Side-chain replacements in an antibody Fv modelled against the bacterial toxin RelE

The starting design was an antibody Fv that sat against RelE mainly through its three VH loops, with VL adding a few contacts.

RelE sequence: MRHCRMIKFMKTKPITVVETSVFTRRADKILGEEGRKAVIDFLANNPLAGDEIPETGGVRKVRISARGKGKSGGARVIYYYLDDDMPLFALLIYGKDEQDDMTAEQKKIVSKLAASIKGSHRRRKVK

Starting design: VH: EVQLVESGGGLVQPGGSLRLSCAASGFGYKNPDNHWVRQAPGKGLEWVAATNKSRGVITYADSVKGRFTISADTSKNTAYLQMNSLRAEDTAVYYCARFGILSIYSFAYWGQGTLVTVSS VL: DIQMTQSPSSLSASVGDRVTITCRASQSIDNDLAWYQQKPGKAPKLLIYSADKLESGVPSRFSGSRSGTDFTLTISSLQPEDFATYYCQQSYVGFTFGQGTKVEIK

Backbone model:
């Protein structure tokens, strides 16, 4: 997992974005490498942009539309963000033409991952 | 269907005040960046101010610091530019603008502009 | 502050011409440069972002390139709707526009 990018022009504390391997592969396929990097920067600038998904323990979904495409291009980005004391986790992405919502299995997986991330963070803060 | 609409421009005397509004619609996410860019008659573009409430960012061009205040009301999808102690050189068309997503850090969205005239 | 110097300030060209506009940054700005087109009475329109990436919906006759701190907008075959003023803009530190290049009908 990697620190994606520091926000140069906004003069705020850096926010680290960590990508899952599934997110990286799918985002590259749906958006291309440059599109993936742009979405990572968007999330770093707008960590509260997405709506919380019920029953996932703080996982968020944001809709990304492609301005000016001839064919409808768009994606849903699934991520976890608690606060600036931890990385934003880019968990999953899927195309608008693939799915409307996460499957029950996907929801279970991201909920479990979010709980694990939160547990690790809480232990660090207590120390 | 993404749309930015400025309002609040007009004629004002030097030393006066004016508040501009930028109403947004059609964006599919909360807490966007908000920028103001101005253009004096027959002149080029000048960035004026930015805010991003989700990052707690407020930034101004040196030419307006201390006189202008940018803010946003996310519940109304509206950004504001409060302009105080106005000067003749503030005469311009004022645009609100926002970044694209794939074109992050570039102004992919612009309103039509609102004219501010500062004259005695 | 980063200054962006465009050249030329204006040019006259015919439909079908290849047009090149240059923007020089006063320091390194990586690829953090955009190009805009503006017609009279209208808002600017984004053409190129990240120095050489074409914005969606922009015709492929527009292209951008970088050599060090020199950036170029090229229109491979000028069309009637391309007569406008063009601006570059850096986003490396803050946001600074070039002074503009007016492209006119010969």
């Amino acid at each position: 997992m990697r620190h994606c990018r520091m926000i140069k022009f906004m003069k705020t504390k850096p926010i680290t974005v960590v990508e899952t391997s599934v997110f990286t592969r799918r985002a590259d396929k749906i958006l291309g490498e440059e599109g993936r990097k742009a979405v990572i920067d968007f999330l770093a600038n707008n960590p509260l942009a997405g709506d919380e998904i019920p029953e996932t323990g703080g996982v968020r979904k944001v809709r990304i539309s492609a301005r000016g495409k001839g064919k409808s291009g768009g994606a849903r980005v699934i991520y976890y963000y608690l606060d600036d004391d931890m990385p934003l986790f880019a968990l999953l992405i899927y195309g608008k033409d693939e799915q409307d919502d996460m499957t029950a299995e996907q929801k279970k997986i991201v909920s479990k991952l979010a709980a694990s991330i939160k547990g690790s963070h809480r232990r660090r803060k207590v120390k | 269907e993404v749309q930015l609409v400025e309002s609040g421009g007009g004629l004002v005397q030097p030393g006066g005040s004016l508040r501009l509004s930028c109403a947004a619609s059609g964006f599919g996410y909360k807490n966007p960046d908000n920028h103001w860019v101005r253009q004096a008659p027959g002149k080029g573009l000048e960035w004026v101010a930015a805010t991003n409430k989700s990052r707690g960012v407020i930034t101004y061009a040196d030419s307006v610091k201390g006189r202008f205040t940018i803010s946003a009301d996310t519940s109304k999808n509206t950004a504001y530019l409060q302009m105080n102690s106005l000067r003749a050189e503030d005469t311009a068309v004022y645009y609100c603008a926002r970044f694209g997503i794939l074109s992050i850090y570039s102004f992919a969205y612009w309103g039509q502009g609102t004219l501010v005239t500062v004259s005695s | 502050d980063i200054q962006m110097t465009q050249s030329p300030s204006s040019l006259s060209a015919s439909v079908g011409d290849r047009v090149t506009i240059t923007c020089r940054a006063s320091q390194s700005i990586d690829n953090d440069l955009a190009w805009y087109q503006q017609k009279p009475g209208k808002a600017p329109k984004l053409l190129i972002y990240s120095a050489d990436k074409l914005e969606s919906g922009v015709p492929s006759r527009f292209s951008g390139s970088r050599s060090g701190t020199d950036f170029t907008l090229t229109i491979s075959s000028l069309q009637p709707e391309d007569f406008a003023t063009y601006y570059c803009q850096q986003s490396y530190v803050g946001f600074t526009f070039g002074q503009g290049t007016k492209v006119e009908i010969k």

All structures and binding changes came from computational assessment of predicted interfaces, and none was measured. Numbering is sequential along each chain; binder residues are marked VH or VL, and unmarked residues belong to RelE.

VH Y29, VH I101 and VH I104 gathered around F42 on a target helix, while VH F99, VH Y105 and VL F95 lay against F9. The second VH loop formed hydrogen bonds to the backbone of N45, and VH R55 made a salt bridge with D84. This design served as the first running best.

Candidate 1 carried VH F99P, at a residue in the third VH loop that had rested on F9. Its predicted binding trailed that of the running best by a wide margin, and no reliable bound arrangement emerged. Proline removes the aromatic ring and restricts the backbone, either of which could have unsettled the loop.

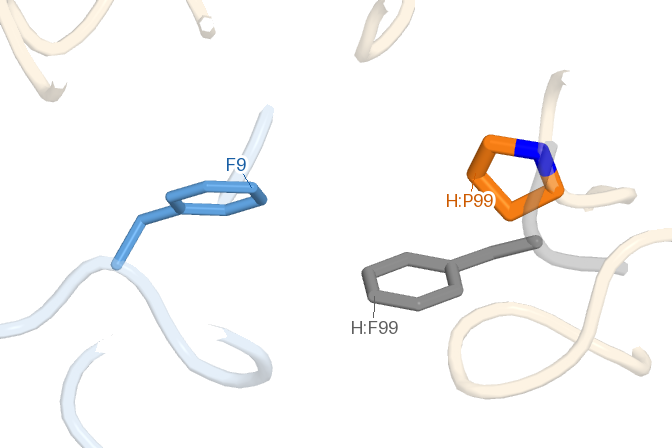
VH F99P is shown beside RelE F9, with the old side chain in gray, the new one in orange and the target in blue. These views use one predicted model apiece and draw its polar contacts as dashes; the text goes by what most predictions agree on, which may be fewer bonds.

Candidate 2 combined VH I101L with VL S91Y. The isoleucine had lain against F42 and I64, and the serine had grazed F9. Bearing these replacements, the binder was predicted to bind less strongly. The leucine touched V39, F42 and I64, the tyrosine found no lasting partner, and VH I104 and VH Y105 lost contact with A38 and D41, respectively. Altered packing along the helix may have been responsible.

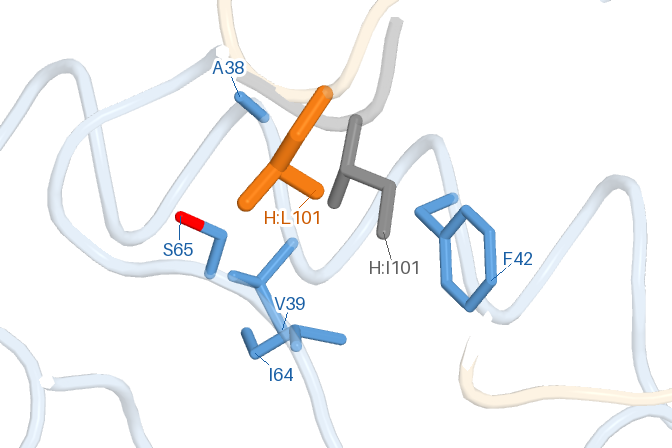
VH I101L is shown with RelE A38, V39, F42, I64 and S65.

Candidate 3 introduced VH Y29F and VH R55E. The tyrosine had contacted F42 and A49; the arginine had paired with D84, bonded to the K13 backbone and touched I15, N45 and P47. The prediction was a far worse binder. The complex could not be placed with confidence. Repulsion between glutamate and D84 was a plausible cause, although loss of the tyrosine hydroxyl was not examined separately.

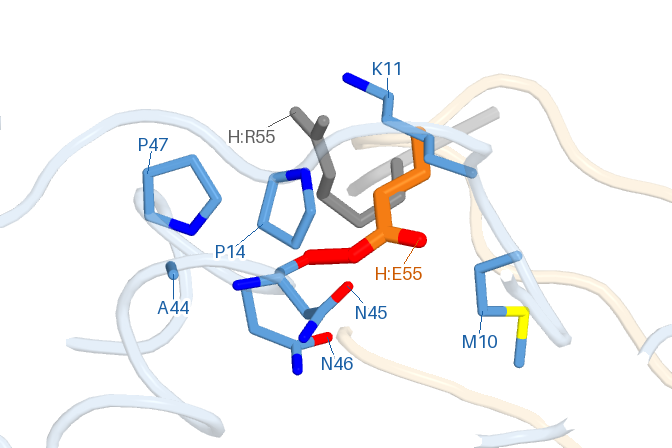
VH R55E is shown with RelE residues including M10, P14, N45 and P47.

Candidate 4 paired VH S54Y with VH I104Y. The serine had bonded to the N45 backbone, and the isoleucine had covered A38, D41 and F42. On balance, computed binding was essentially unaffected, and neither replacement was kept. VH Y54 reached L48, while VH Y104 lay along D41, F42 and N45 and hydrogen-bonded to N46. Losses elsewhere, including a salt bridge from VH K30 to D51, may have offset these additions.

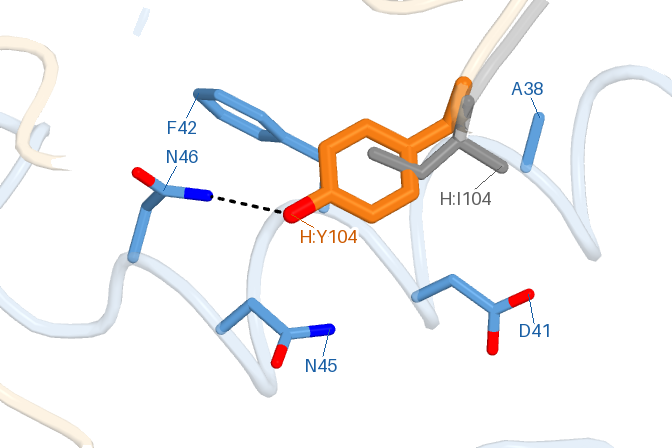
VH I104Y is shown with RelE A38, D41, F42, N45 and N46.

Candidate 5 carried VL D32Y and VL V93D. The aspartate had formed a salt bridge with K8, whereas the valine had no regular partner. Relative to the running best, the pair made a better predicted binder, and both were carried forward. VL Y32 lay against R5, which VL D93 also brushed. An aromatic face and a nearby negative charge both suit arginine and may have outweighed the lost salt bridge.

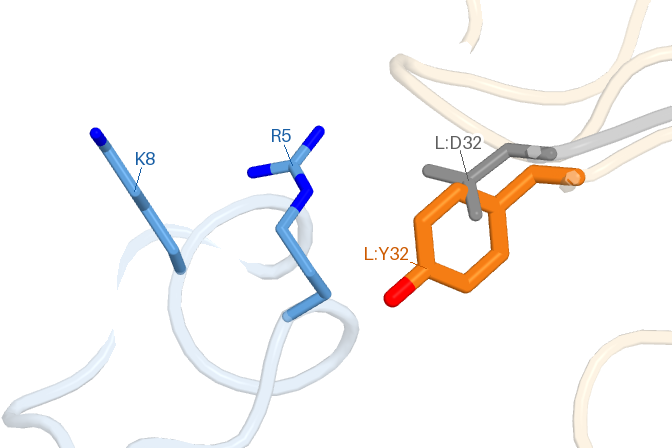
VL D32Y is shown with RelE R5 and K8.

Candidate 6 combined VH Y105S with VL S91R. The tyrosine had rested on D41, and the serine had made no persistent contact. Modelled binding fell far below that of the running best. Both new residues only skimmed I7, and VH I104 parted from F42. Removing the ring may have left the third VH loop unsupported, or the long, charged arginine may have fitted poorly beside it.

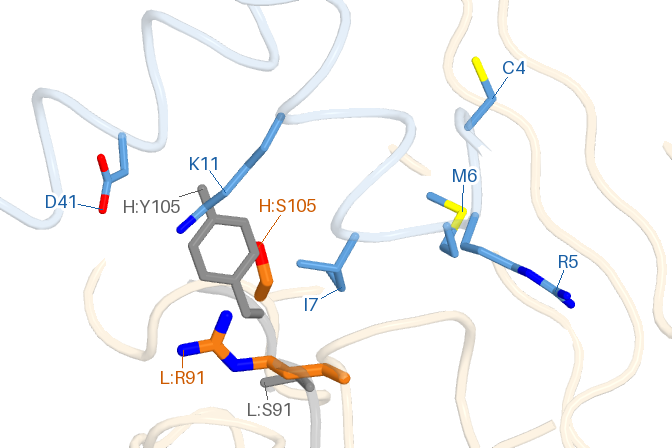
VH Y105S and VL S91R are shown with RelE residues including R5, I7 and D41.

Candidate 7 carried VL F95V, at a residue that had contacted F9. With this replacement the binder was expected to bind with about the same strength, and the phenylalanine was retained. Valine still reached F9, suggesting that a smaller hydrophobic group sufficed there.

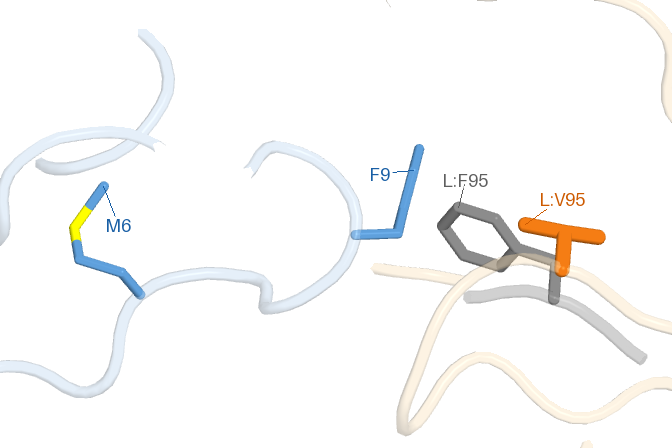
VL F95V is shown with RelE M6 and F9.

Candidate 8 introduced VH N31P and VL Y92D. The asparagine had lightly touched N46 and L48; the tyrosine had lain against R5 and bonded to it through its own backbone. The result was a much worse predicted binder. The proline held no contact, the aspartate only grazed R5 and K8, and VH R55 left I15 and P47. Charge may have been a poor substitute for ring packing on R5, and proline may have distorted the first VH loop.

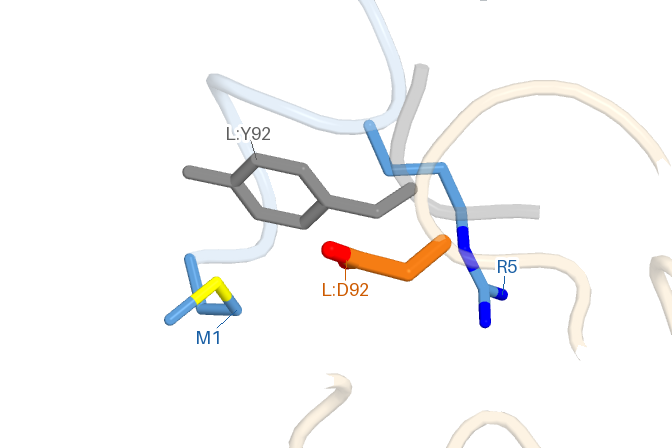
VL Y92D is shown with RelE M1 and R5.

Candidate 9 paired VH I104Y with VL K53R. The isoleucine had covered A38, D41 and F42, and the lysine had leaned on E34. Overall, predicted binding improved, and both replacements entered the running best. VL R53 stayed on E34, while VH Y104 contacted D41, F42 and N45 and hydrogen-bonded to N46. VH P32 and VH D33 also engaged N46. This polar network may have helped, but it had also formed in candidate 4 without a net gain, so the tyrosine alone could not be credited.

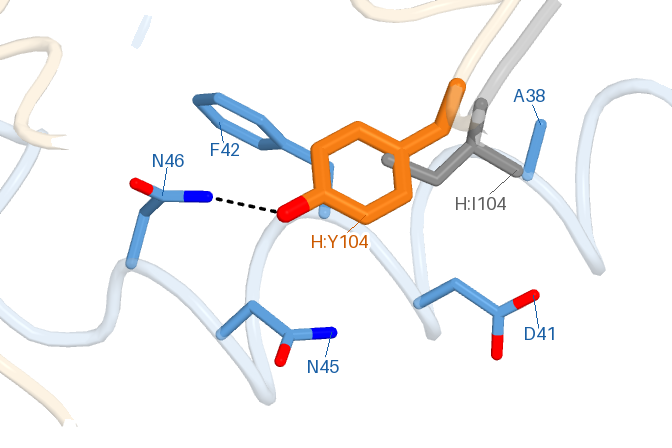
VH I104Y is shown among RelE A38, D41, F42, N45 and N46.

Candidate 10 carried VH P32E, where the proline had sat against N46. Compared with the running best, it was computed to be a better binder, and it was carried forward. The backbone of VH E32 hydrogen-bonded to N46, and VH K30 gained contact with L48. The benefit probably owed more to freeing the backbone from the proline ring than to the added charge.

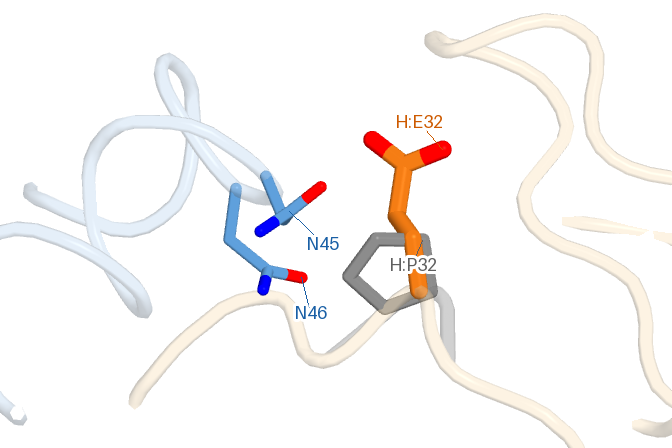
VH P32E is shown with RelE N45 and N46.

Candidate 11 introduced VH R55K at the arginine that had touched N45 and paired with D84. Its predicted binding trailed that of the running best. Lysine contacted N45 and P47 and bonded to the A44 backbone, but the salt bridge was gone. Positive charge alone seemed insufficient without the reach and forked tip of arginine.

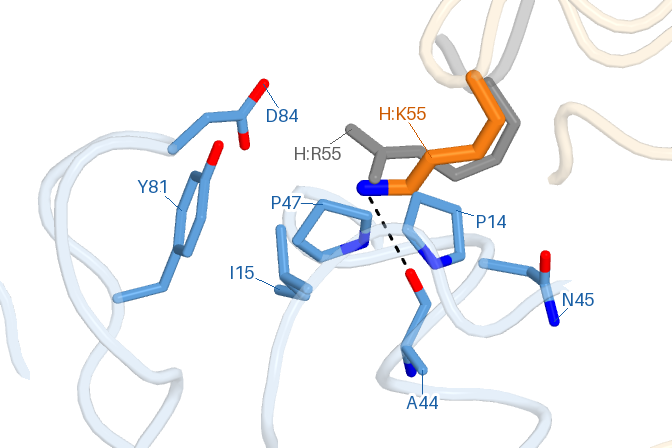
VH R55K is shown with RelE residues including A44, N45, P47 and D84.

Candidate 12 combined VH I101T with VH Y105D. The isoleucine had nestled among V39, F42 and I64, and the tyrosine had contacted I7 and D41. Bearing both replacements, the binder was predicted to bind far less strongly. No dependable arrangement was obtained. Likely liabilities were a hydroxyl in a hydrophobic patch and a carboxylate near the acidic D41.

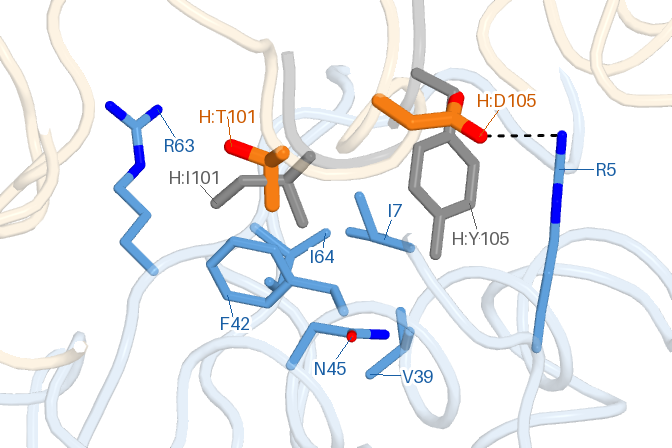
VH I101T and VH Y105D are shown with RelE residues including I7, V39, F42 and I64.

Candidate 13 carried VH I101L alone, at the same isoleucine facing V39, F42 and I64. The prediction was a worse binder. Leucine kept all three partners, while VH L102 lost G35 and VH Y104 gained A38. These contacts did not clearly explain the decline, though the branching of isoleucine may have fitted the site better.

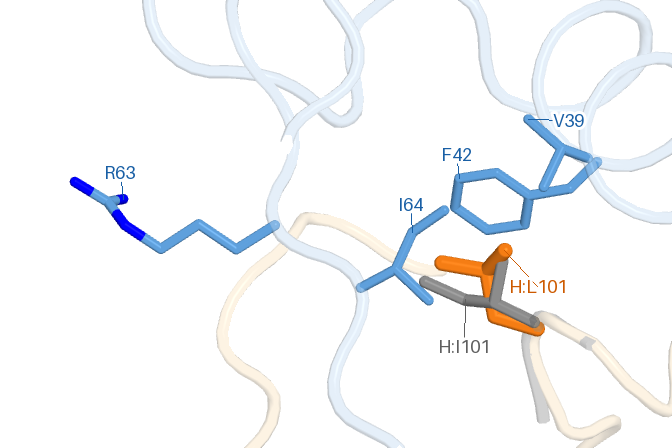
VH I101L is shown with RelE V39, F42, R63 and I64.

Candidate 14 paired VH Y104W with VL Y32V. The VH tyrosine had contacted D41, F42 and N45 and bonded to N46; the VL tyrosine had bonded to R5. In sum, modelled binding was much poorer. Tryptophan kept the packing and added A38 but made no bond to N46, and valine scarcely reached R5. Either lost hydrogen bond could have contributed.

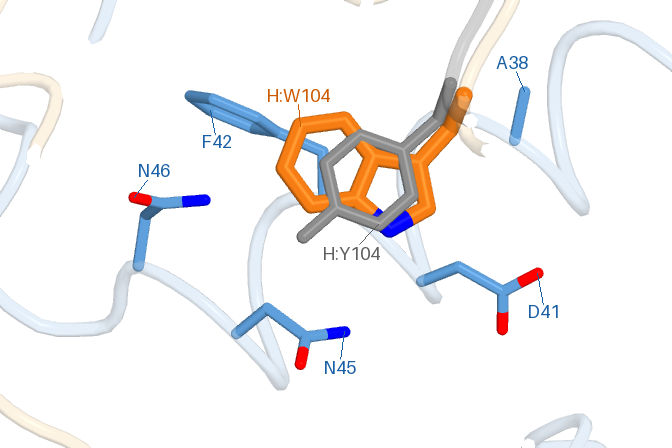
VH Y104W is shown with RelE A38, D41, F42, N45 and N46.

Candidate 15 introduced VH S54I, where the serine had brushed N45, P47 and D84. Relative to the running best, it was a roughly equivalent predicted binder and was not kept. Isoleucine settled on P47 and L48, but VH K30 lost both L48 and its backbone bond with A49, suggesting that one set of contacts was traded for another.

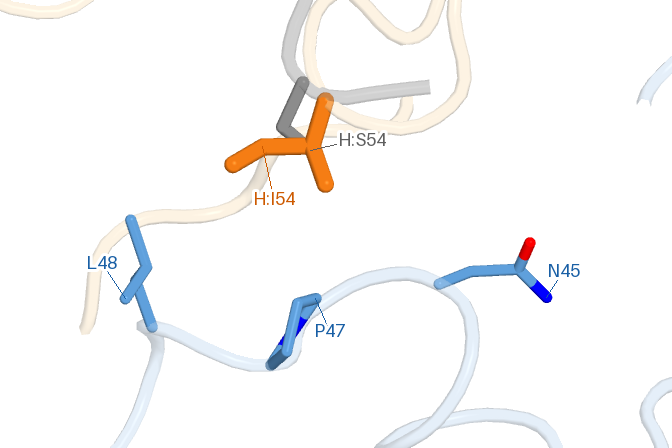
VH S54I is shown with RelE N45, P47 and L48.

The best design overall was candidate 10, which carried VH P32E, VH I104Y, VL D32Y, VL K53R and VL V93D. Its interface was modelled with confidence, and its predicted binding was far better than that of the starting design.

Final design: VH: EVQLVESGGGLVQPGGSLRLSCAASGFGYKNEDNHWVRQAPGKGLEWVAATNKSRGVITYADSVKGRFTISADTSKNTAYLQMNSLRAEDTAVYYCARFGILSYYSFAYWGQGTLVTVSS VL: DIQMTQSPSSLSASVGDRVTITCRASQSIDNYLAWYQQKPGKAPKLLIYSADRLESGVPSRFSGSRSGTDFTLTISSLQPEDFATYYCQQSYDGFTFGQGTKVEIK

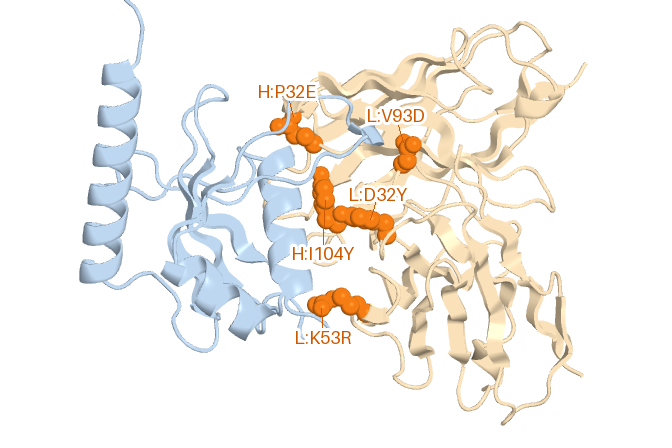
The final complex is shown with RelE in pale blue, the binder in pale orange and the side chains that differ from the start as orange spheres.

The predictions favored a hydrophobic center on V39, F42 and I64, served better by isoleucine than leucine at VH 101, and an arginine at VH 55 to reach D84. They also favored hydrogen bonds to N46, supplied by a non-proline backbone at VH 32, aspartate at VH 33 and tyrosine at VH 104. Tyrosines at VL 32 and VL 92 appeared to suit R5, and one at VH 105 to suit I7 and D41. Support for these tyrosines, as for VL R53 beside E34 and VL D93 beside K8, came only from paired replacements.

Valine at VL 95 and isoleucine at VH 54 were tolerated without predicted gain. The predictions disfavored proline at VH 99 and, within pairs, proline at VH 31, bulky residues at VL 91, acids facing D41 or D84, and small residues in place of interface tyrosines.